# A Nanobody on a Thioesterase Domain: Reading an Interface Residue by Residue

## The site around a helical tyrosine

One tyrosine gives this site its character. It sits on a helix and offers an aromatic ring for packing and a hydroxyl for hydrogen bonding. Greasy leucines share the helical surface, and a strand nearby carries a glutamate. The protein is a thioesterase domain-containing protein from Alphaproteobacteria, and the binder is a nanobody. Structures and outcomes alike are computed; none has been measured.

Target sequence: MRRGEVCLSAPLRPETSQQQGFGHAALAFGLGDSAAGYAALTVMPEGREVVTSEMKIHLLAPARGLRLIARGRVVKPGRRLVIVSADVFAEEDGAETHIALLTGTMVPV

Starting binder sequence: QVQLQESGGGLVQPGGSLRLSCAASGTDLSLSTNGWYRQAPGKERELVASIKPDGFPIYAESVEGRFTISRDNVKNTLYLQMNSLKPEDTAMYYCRDRRTRSWGQGTQVTVSS

Backbone model:
Amino acid sequence: MRRGEVCLSAPLRPETSQQQGFGHAALAFGLGDSAAGYAALTVMPEGREVVTSEMKIHLLAPARGLRLIARGRVVKPGRRLVIVSADVFAEEDGAETHIALLTGTMVPV
Amino acid sequence: QVQLQESGGGLVQPGGSLRLSCAASGTDLSLSTNGWYRQAPGKERELVASIKPDGFPIYAESVEGRFTISRDNVKNTLYLQMNSLKPEDTAMYYCRDRRTRSWGQGTQVTVSS
């Protein structure tokens, strides 16, 4: 794990088909926000926490596959504000599709 | 006083399994995001898995598919089921409750033949 970068994943559950229409965007946002937030924590002193001040998601493609992968990174480490981004992918059998781009601001608390 | 107590660590062979437990007192884990972290010698502490109050789990990419995080709200206990263990999983494992910013004392996991 590199400072300012975090890679997270979560399974897509094929038996919950109602989640595929609405829930895929919510899952992508949740995983991407988490990856970006944990990335921000890696550039901060121990014991600090962060909250999301703002996070924008751009939905790029439908989520199809077995799992989501989010790669979060710090764009600008600041003392009062940390600018972050995350790319979210749907993965199946080694093939990744870029399904979302997130950009946002984390605030230390 | 909030207390988090990890257990379930030990020595296992590659490919083996362990189940870690984190019993909490003085806080309700179901109200918070809780997680497991690990620290190997000479490395920084890193996130392994996290679970939100609604039960949504996330994993470090290196453990996804092999580890499962869960929470028993009746027992107020966080779990980490670790399967297909590898030598690179060797570390001190800690549980954390993010609402109270609390850490446990850690439990050692060693994967060696």
């Amino acid at each position: 794990m590199r400072r300012g970068e975090v890679c997270l994943s979560a399974p897509l559950r094929p038996e919950t088909s109602q989640q595929q229409g609405f829930g895929h965007a919510a899952l992508a946002f949740g995983l991407g926000d988490s990856a970006a937030g944990y990335a921000a924590l890696t550039v901060m002193p121990e014991g600090r926490e962060v909250v999301t001040s703002e996070m924008k998601i751009h939905l790029l493609a439908p989520a199809r596959g077995l799992r989501l992968i989010a790669r979060g990174r710090v764009v600008k480490p600041g003392r009062r504000l940390v600018i972050v981004s995350a790319d979210v992918f749907a993965e199946e059998d080694g093939a990744e599709t870029h399904i979302a781009l997130l950009t946002g601001t984390m605030v230390p608390v | 006083q909030v207390q988090l107590q990890e257990s379930g660590g030990g020595l296992v062979q590659p490919g083996g399994s362990l189940r870690l437990s984190c019993a909490a007192s003085g806080t309700d884990l179901s109200l918070s995001t809780n997680g497991w972290y690990r620290q190997a010698p000479g490395k920084e502490r890193e996130l392994v898995a996290s679970i939100k109050p609604d039960g949504f789990p996330i994993y470090a990419e290196s453990v996804e598919g092999r580890f499962t995080i869960s929470r028993d709200n009746v027992k107020n206990t966080l779990y980490l089921q670790m399967n297909s263990l590898k030598p690179e999983d060797t570390a001190m494992y800690y549980c954390r409750d993010r609402r109270t910013r609390s850490w446990g004392q850690g439990t050692q996991v060693t994967v060696s033949s």

Numbering runs sequentially along each chain, so it differs from the usual antibody schemes. The tyrosine is the target's Y38, and the glutamate is its E49. In the starting design, the binder's S50, in the second binding loop (CDR2), hydrogen-bonds to Y38, while I58 packs against Y38 and L31. R96 and R98, in the third loop (CDR3), form salt bridges with E49. F56 rests on the target's L27, and the binder's E61 and E64 pair with the target's R71 and R67. Each mutant below is compared with the parent, the best design so far.

## Position 59, beside strand residue S9

The first mutant is Y59H, and its predicted effect is favorable for binding. Position 59 lies at the end of CDR2, where the binder's backbone hydrogen-bonds to the backbone of the target's S9. That bond is the same with tyrosine or histidine, since the side chain takes no part in it. The one recorded difference is nearby: the binder's E61 no longer sits close to the target's like-charged E96. Easing that repulsion may help, but the contacts give only a thin explanation. Y59H becomes the parent.

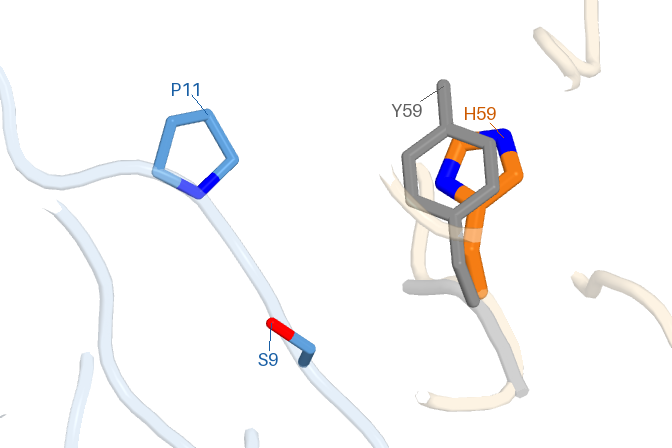
Y59H beside the target's S9 and P11, with the old side chain in gray, the new one in orange and the target's residues in blue. Only one of the repeated predictions is pictured each time, with dashes for its possible hydrogen bonds; the text goes by what most predictions agree on, which may be fewer bonds.

## Position 98, facing E49

In terms of binding the target, R98Y presumably makes the binder far inferior to the parent. In the parent, R98 reaches from CDR3 to form a salt bridge with E49, and it also packs on Y38 and hydrogen-bonds to it. With tyrosine, the model finds no placement it can trust, so there are no new contacts to read. The likely reason is charge: tyrosine is neutral and cannot replace the salt bridge. The parent stays as it was.

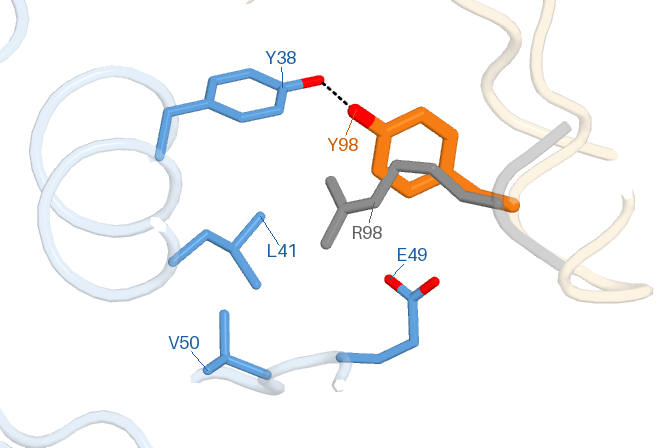
R98Y, drawn with the target's Y38, L41, E49 and V50.

Once H59Y/R98M is made, the interaction with the target is, by prediction, severely undermined. H59Y restores the tyrosine of the starting design, while R98M puts a flexible, uncharged side chain opposite E49. Again the model gives no reliable pose. Methionine, like tyrosine, cannot pair with E49, which may account for much of the loss, though the two substitutions are not separated here. The parent is kept.

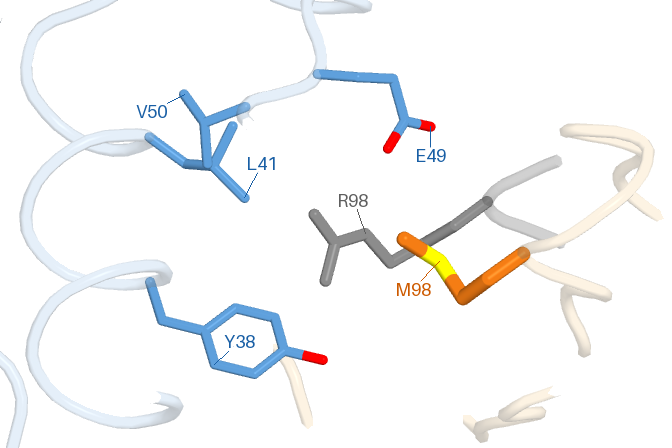
R98M, drawn with the target's Y38, L41, E49 and V50.

## Positions 50 and 96, between Y38 and E49

For S50F/R96Y, the model expects binding to rise. S50 had a hydrogen bond to Y38 and packed lightly against it; F50 packs across L8, S34 and Y38. At position 96, a salt bridge with E49 gives way to a tyrosine that hydrogen-bonds to E49 and packs on it. R98 keeps its salt bridge with E49 but trades its contacts with Y38 for a hydrogen bond to the backbone of V50. The binder's R45 also loses a salt bridge with the target's E46. A larger nonpolar surface at position 50 plausibly helps, but the pair shares the credit. This mutant is the new parent.

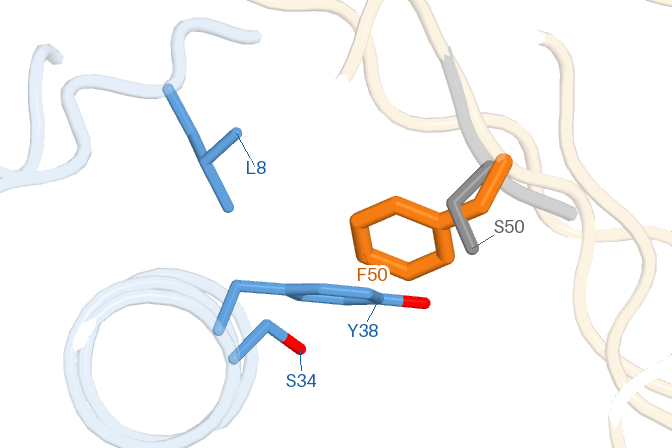
S50F, drawn with the target's L8, S34 and Y38.

The model suggests that Y96F/R98K leaves affinity for the target far lower than before. F96 lacks the hydroxyl of tyrosine and has only a marginal contact with E49. K98 still packs on E49, but the salt bridge is gone, as is the hydrogen bond to the backbone of V50. Nearby, R101 loses its hydrogen bonds to the backbones of G47 and V109. Weaker polar pairing around E49 is a reasonable inference, and it suggests that positive charge alone does not make lysine equal to arginine. The parent is unchanged.

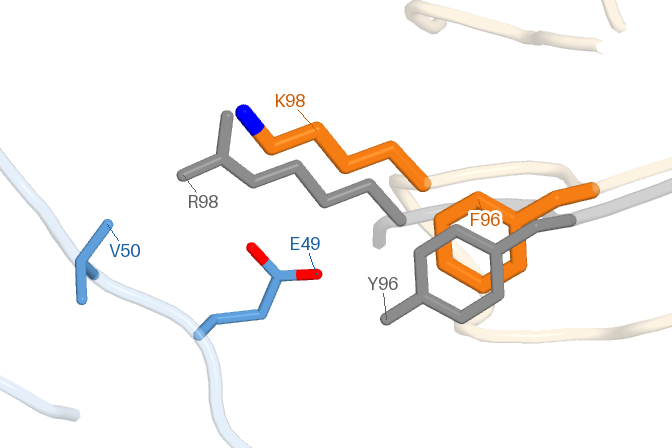
Y96F/R98K, drawn with the target's E49 and V50.

Owing to T33S/F50W, the complex is predicted to weaken greatly. T33, in the first loop (CDR1), has only a slight contact with Y38, whereas F50 packs on L8, S34 and Y38. The model cannot place either new residue with confidence. Tryptophan is bulkier than phenylalanine and may not fit the same space, but T33S came with it, so the blame cannot be assigned. The parent remains.

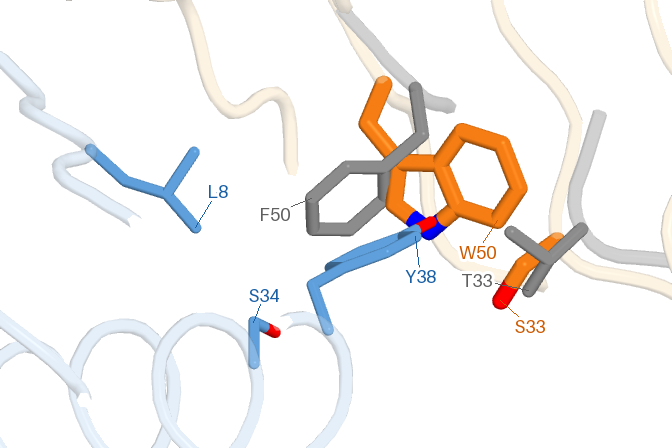
T33S/F50W, drawn with the target's L8, S34 and Y38.

## Positions 58 and 101, at opposite ends of the contact

The next mutant is I58F/R101L, and its predicted effect is strongly unfavorable for binding. I58 packs between L8 and L31 of the target. R101, in CDR3, packs on E49 and hydrogen-bonds to the backbones of G47 and V109. No dependable pose emerges for the mutant. Leucine cannot make the hydrogen bonds of arginine, which may be part of the cause; how much the larger ring at position 58 matters is left open. The parent stands.

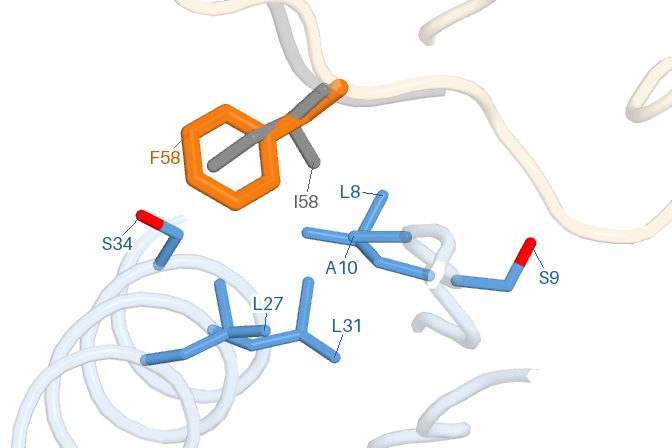
I58F, drawn with the target's L8, S9, A10, L27, L31 and S34.

In terms of binding the target, H59Y/Y96R presumably makes the binder much inferior to the parent. Both substitutions restore residues of the starting design. Y59 keeps the backbone bond with S9, and R96 regains a salt bridge with E49 in place of tyrosine's hydrogen bond and packing. The binder's R45 even recovers its salt bridge with the target's E46, while R101 loses its bond to the backbone of G47. These contacts do not explain so large a drop. The parent is retained.

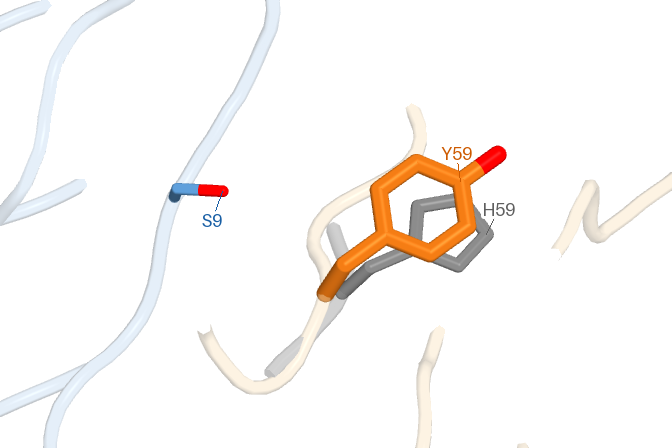
H59Y, drawn with the target's S9.

Once F56L/R101L is made, the modelled interaction with the target is badly undermined. F56 packs on L27; the smaller L56 scarcely reaches it. L101 still packs on E49 but has lost both backbone hydrogen bonds, to G47 and V109. A new hydrogen bond from E64 to the target's S9 does not make up the difference. Both substitutions remove contacts, so the loss of arginine's polar reach is only one likely contributor. The parent does not change.

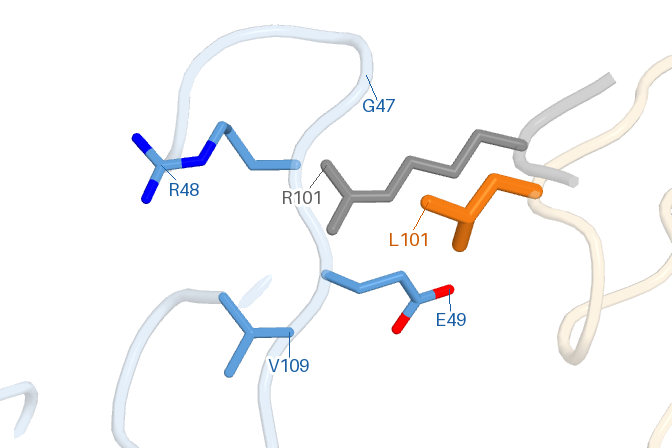
R101L, drawn with the target's G47, R48, E49 and V109.

For F50I/R101S, the model expects binding to fall steeply. I50 keeps its packing on Y38 but gives up L8 and S34. S101 is too short to replace arginine and has little more than a glancing contact with G47. R98 regains a hydrogen bond to Y38, without rescuing the design. Shortening position 101 probably costs binding, though the change at position 50 may contribute too. The parent holds its place.

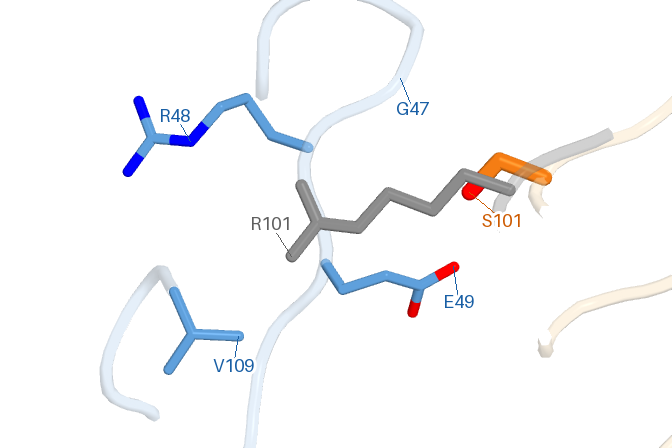
R101S, drawn with the target's G47, R48, E49 and V109.

The model suggests that F50N, a single substitution, leaves affinity for the target far lower than before. N50 hydrogen-bonds to Y38 and packs on it, but no longer touches L8 or S34. Asparagine is small and polar, and one hydrogen bond probably does not repay the nonpolar surface given up. The parent is kept.

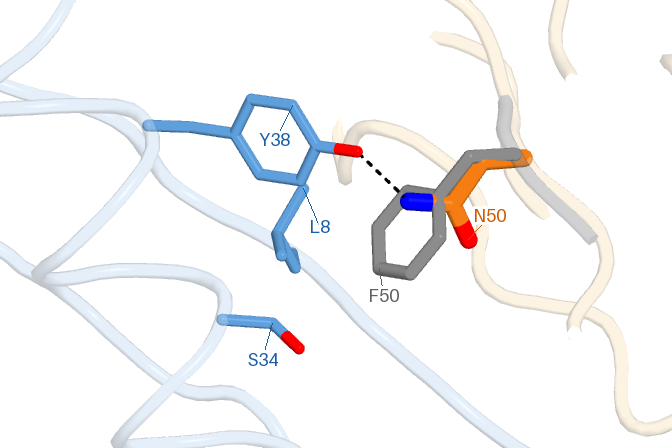
F50N, drawn with the target's L8, S34 and Y38.

## Position 56, over the leucine helix

Owing to F56W/Y96T, the complex is predicted to strengthen. F56 packed on L27 alone. W56 spreads over A10, P11, R13, L27 and L31, and its side chain hydrogen-bonds to the backbone of P11. Beside it, P57 now packs on P11. In CDR3, T96 makes no lasting contact with the target, so what Y96 gave E49 is lost, while R98 packs on Y38 again. The broad aromatic surface of tryptophan is the likelier source of the gain, though the two substitutions were made together. This mutant becomes the parent.

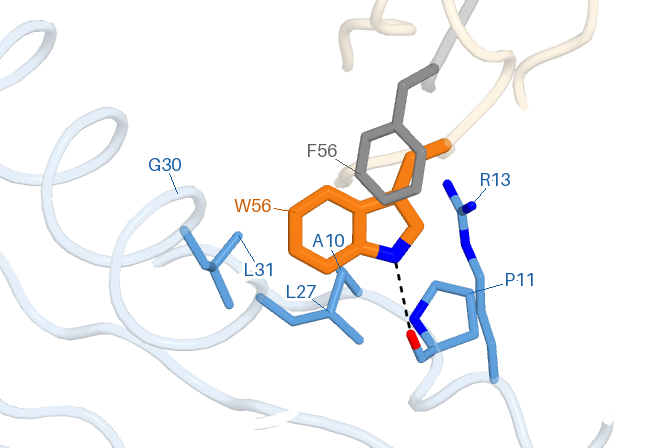
F56W, drawn with the target's A10, P11, R13, L27, G30 and L31.

The next mutant is D54N/H59Y, and its predicted effect is unfavorable for binding. D54, in CDR2, forms a salt bridge with the target's R13; N54 has no steady contact. Y59 keeps the backbone bond with S9. Nearby, W56 gains packing on G30 but loses its packing on P11 and its hydrogen bond to that residue's backbone, and P57 leaves P11 as well. Neutral asparagine cannot pair with arginine's charge, a plausible part of the loss, but H59Y is not excluded. The parent stays.

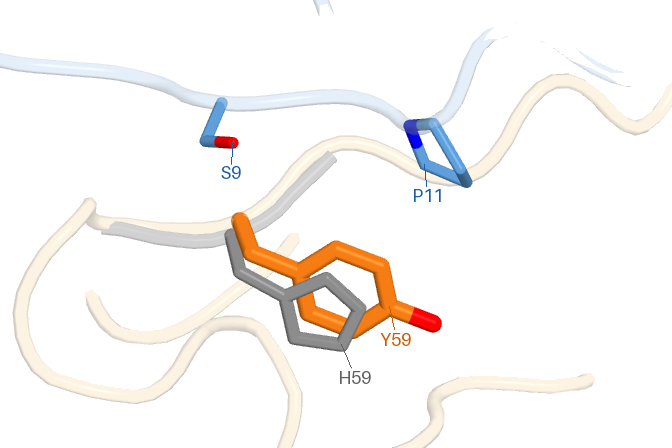
H59Y, drawn with the target's S9 and P11.

In terms of binding the target, W56F/H59Y presumably makes the binder far inferior to the parent. F56 packs on A10 and L27 only, so contact with P11, R13 and L31 disappears along with the hydrogen bond to the backbone of P11. P57 also loses P11, and R98 its packing on Y38. A regained salt bridge between the binder's R45 and the target's E46 does not compensate. The smaller ring covers less of the target, which probably matters, though H59Y may add to the loss. The parent is unchanged.

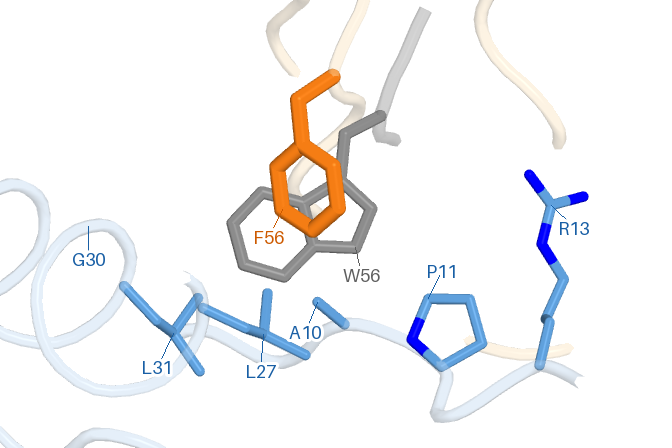
W56F, drawn with the target's A10, P11, R13, L27, G30 and L31.

## Position 50 again, and its neighbor 55

Once F50L is made, the interaction with the target is predicted to be preserved much as in the parent. L50 packs on Y38 but gives up L8 and S34. In exchange, the binder's Y37 packs on Y38, and R45 forms a salt bridge with the target's E46. Leucine is still nonpolar and of moderate size, which may be enough here. With no clear gain, the parent is kept.

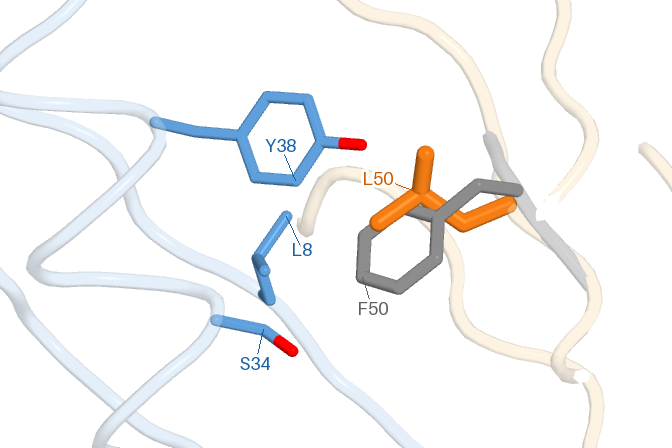
F50L, drawn with the target's L8, S34 and Y38.

For F50W/G55R, the model expects binding to fall sharply. W50 packs on Y38, L41 and T42 instead of L8 and S34. G55 had no steady contact, while R55 forms a salt bridge with the target's D33 and packs on S34. The whole binder also sits differently on the target, so individual contacts are hard to compare. The bulk of tryptophan may drive the shift, but the new arginine could do so too. The parent remains.

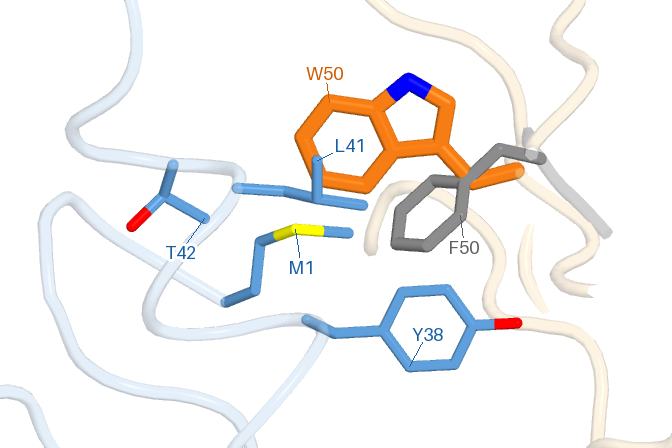
F50W, with the old binder laid onto the new pose and the target's M1, Y38, L41 and T42 drawn.

## Positions 57 and 58, along P11 and L31

The model suggests that P57L/I58L leaves affinity for the target about where it was. L57 loses the packing of proline on P11, and L58 keeps L31 but not L8 or A10. W56 gives up A10 and its hydrogen bond to the backbone of P11, though it gains G30. F50 loses L8. Against this, E61 adds packing on S9 and a salt bridge with the target's R67. Those gains may offset the losses, since all four side chains at positions 57 and 58 are nonpolar. The parent is not replaced.

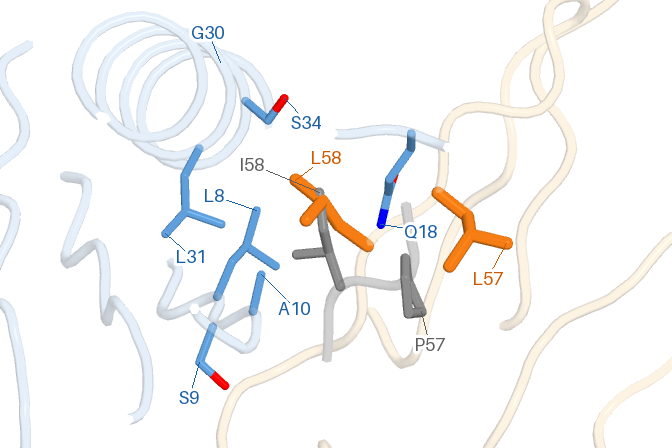
P57L/I58L, drawn with the target's L8, S9, A10, Q18, G30, L31 and S34.

## The finished complex

The best design overall is the F56W/Y96T mutant. It differs from the starting design by S50F, F56W, Y59H and R96T, and it is predicted to bind far better than that design.

Final binder sequence: QVQLQESGGGLVQPGGSLRLSCAASGTDLSLSTNGWYRQAPGKERELVAFIKPDGWPIHAESVEGRFTISRDNVKNTLYLQMNSLKPEDTAMYYCTDRRTRSWGQGTQVTVSS

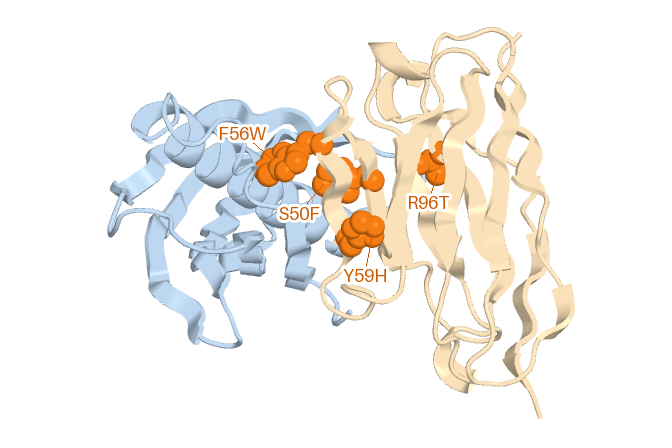
The whole final complex, with the target in pale blue, the binder in pale orange and the side chains that differ from the start as orange spheres.

## What this target wants from a binder

The predictions favor a nonpolar side chain of moderate size at position 50, over Y38. Phenylalanine serves, and leucine is about as good. Asparagine fails on its own; tryptophan and isoleucine fail only in company with other changes, so the case against them is weaker.

Position 56 favors a broad aromatic. Tryptophan covers L27, L31 and the stretch from A10 to R13 better than phenylalanine or leucine, although every test there included a second substitution. Position 58 asks for a nonpolar residue: isoleucine suits it, leucine appears tolerated alongside P57L, and phenylalanine remains doubtful.

E49 wants an arginine at position 98. Tyrosine fails there alone, and methionine and lysine fail in combinations. Arginine also looks valuable at position 101, where it hydrogen-bonds to the target's backbone, yet leucine and serine were never tried there alone. Position 96 seems not to need a contact at all, since threonine sits in the best design without one.

Histidine is favored over tyrosine at position 59, for reasons the contacts barely show. An acidic residue at position 54 probably helps by pairing with R13, and E61 and E64, never varied here, face the basic R71 and R67.

What to avoid, on these predictions, is trading away the charge opposite E49, putting a small polar residue over Y38, or shrinking the aromatic surface at position 56.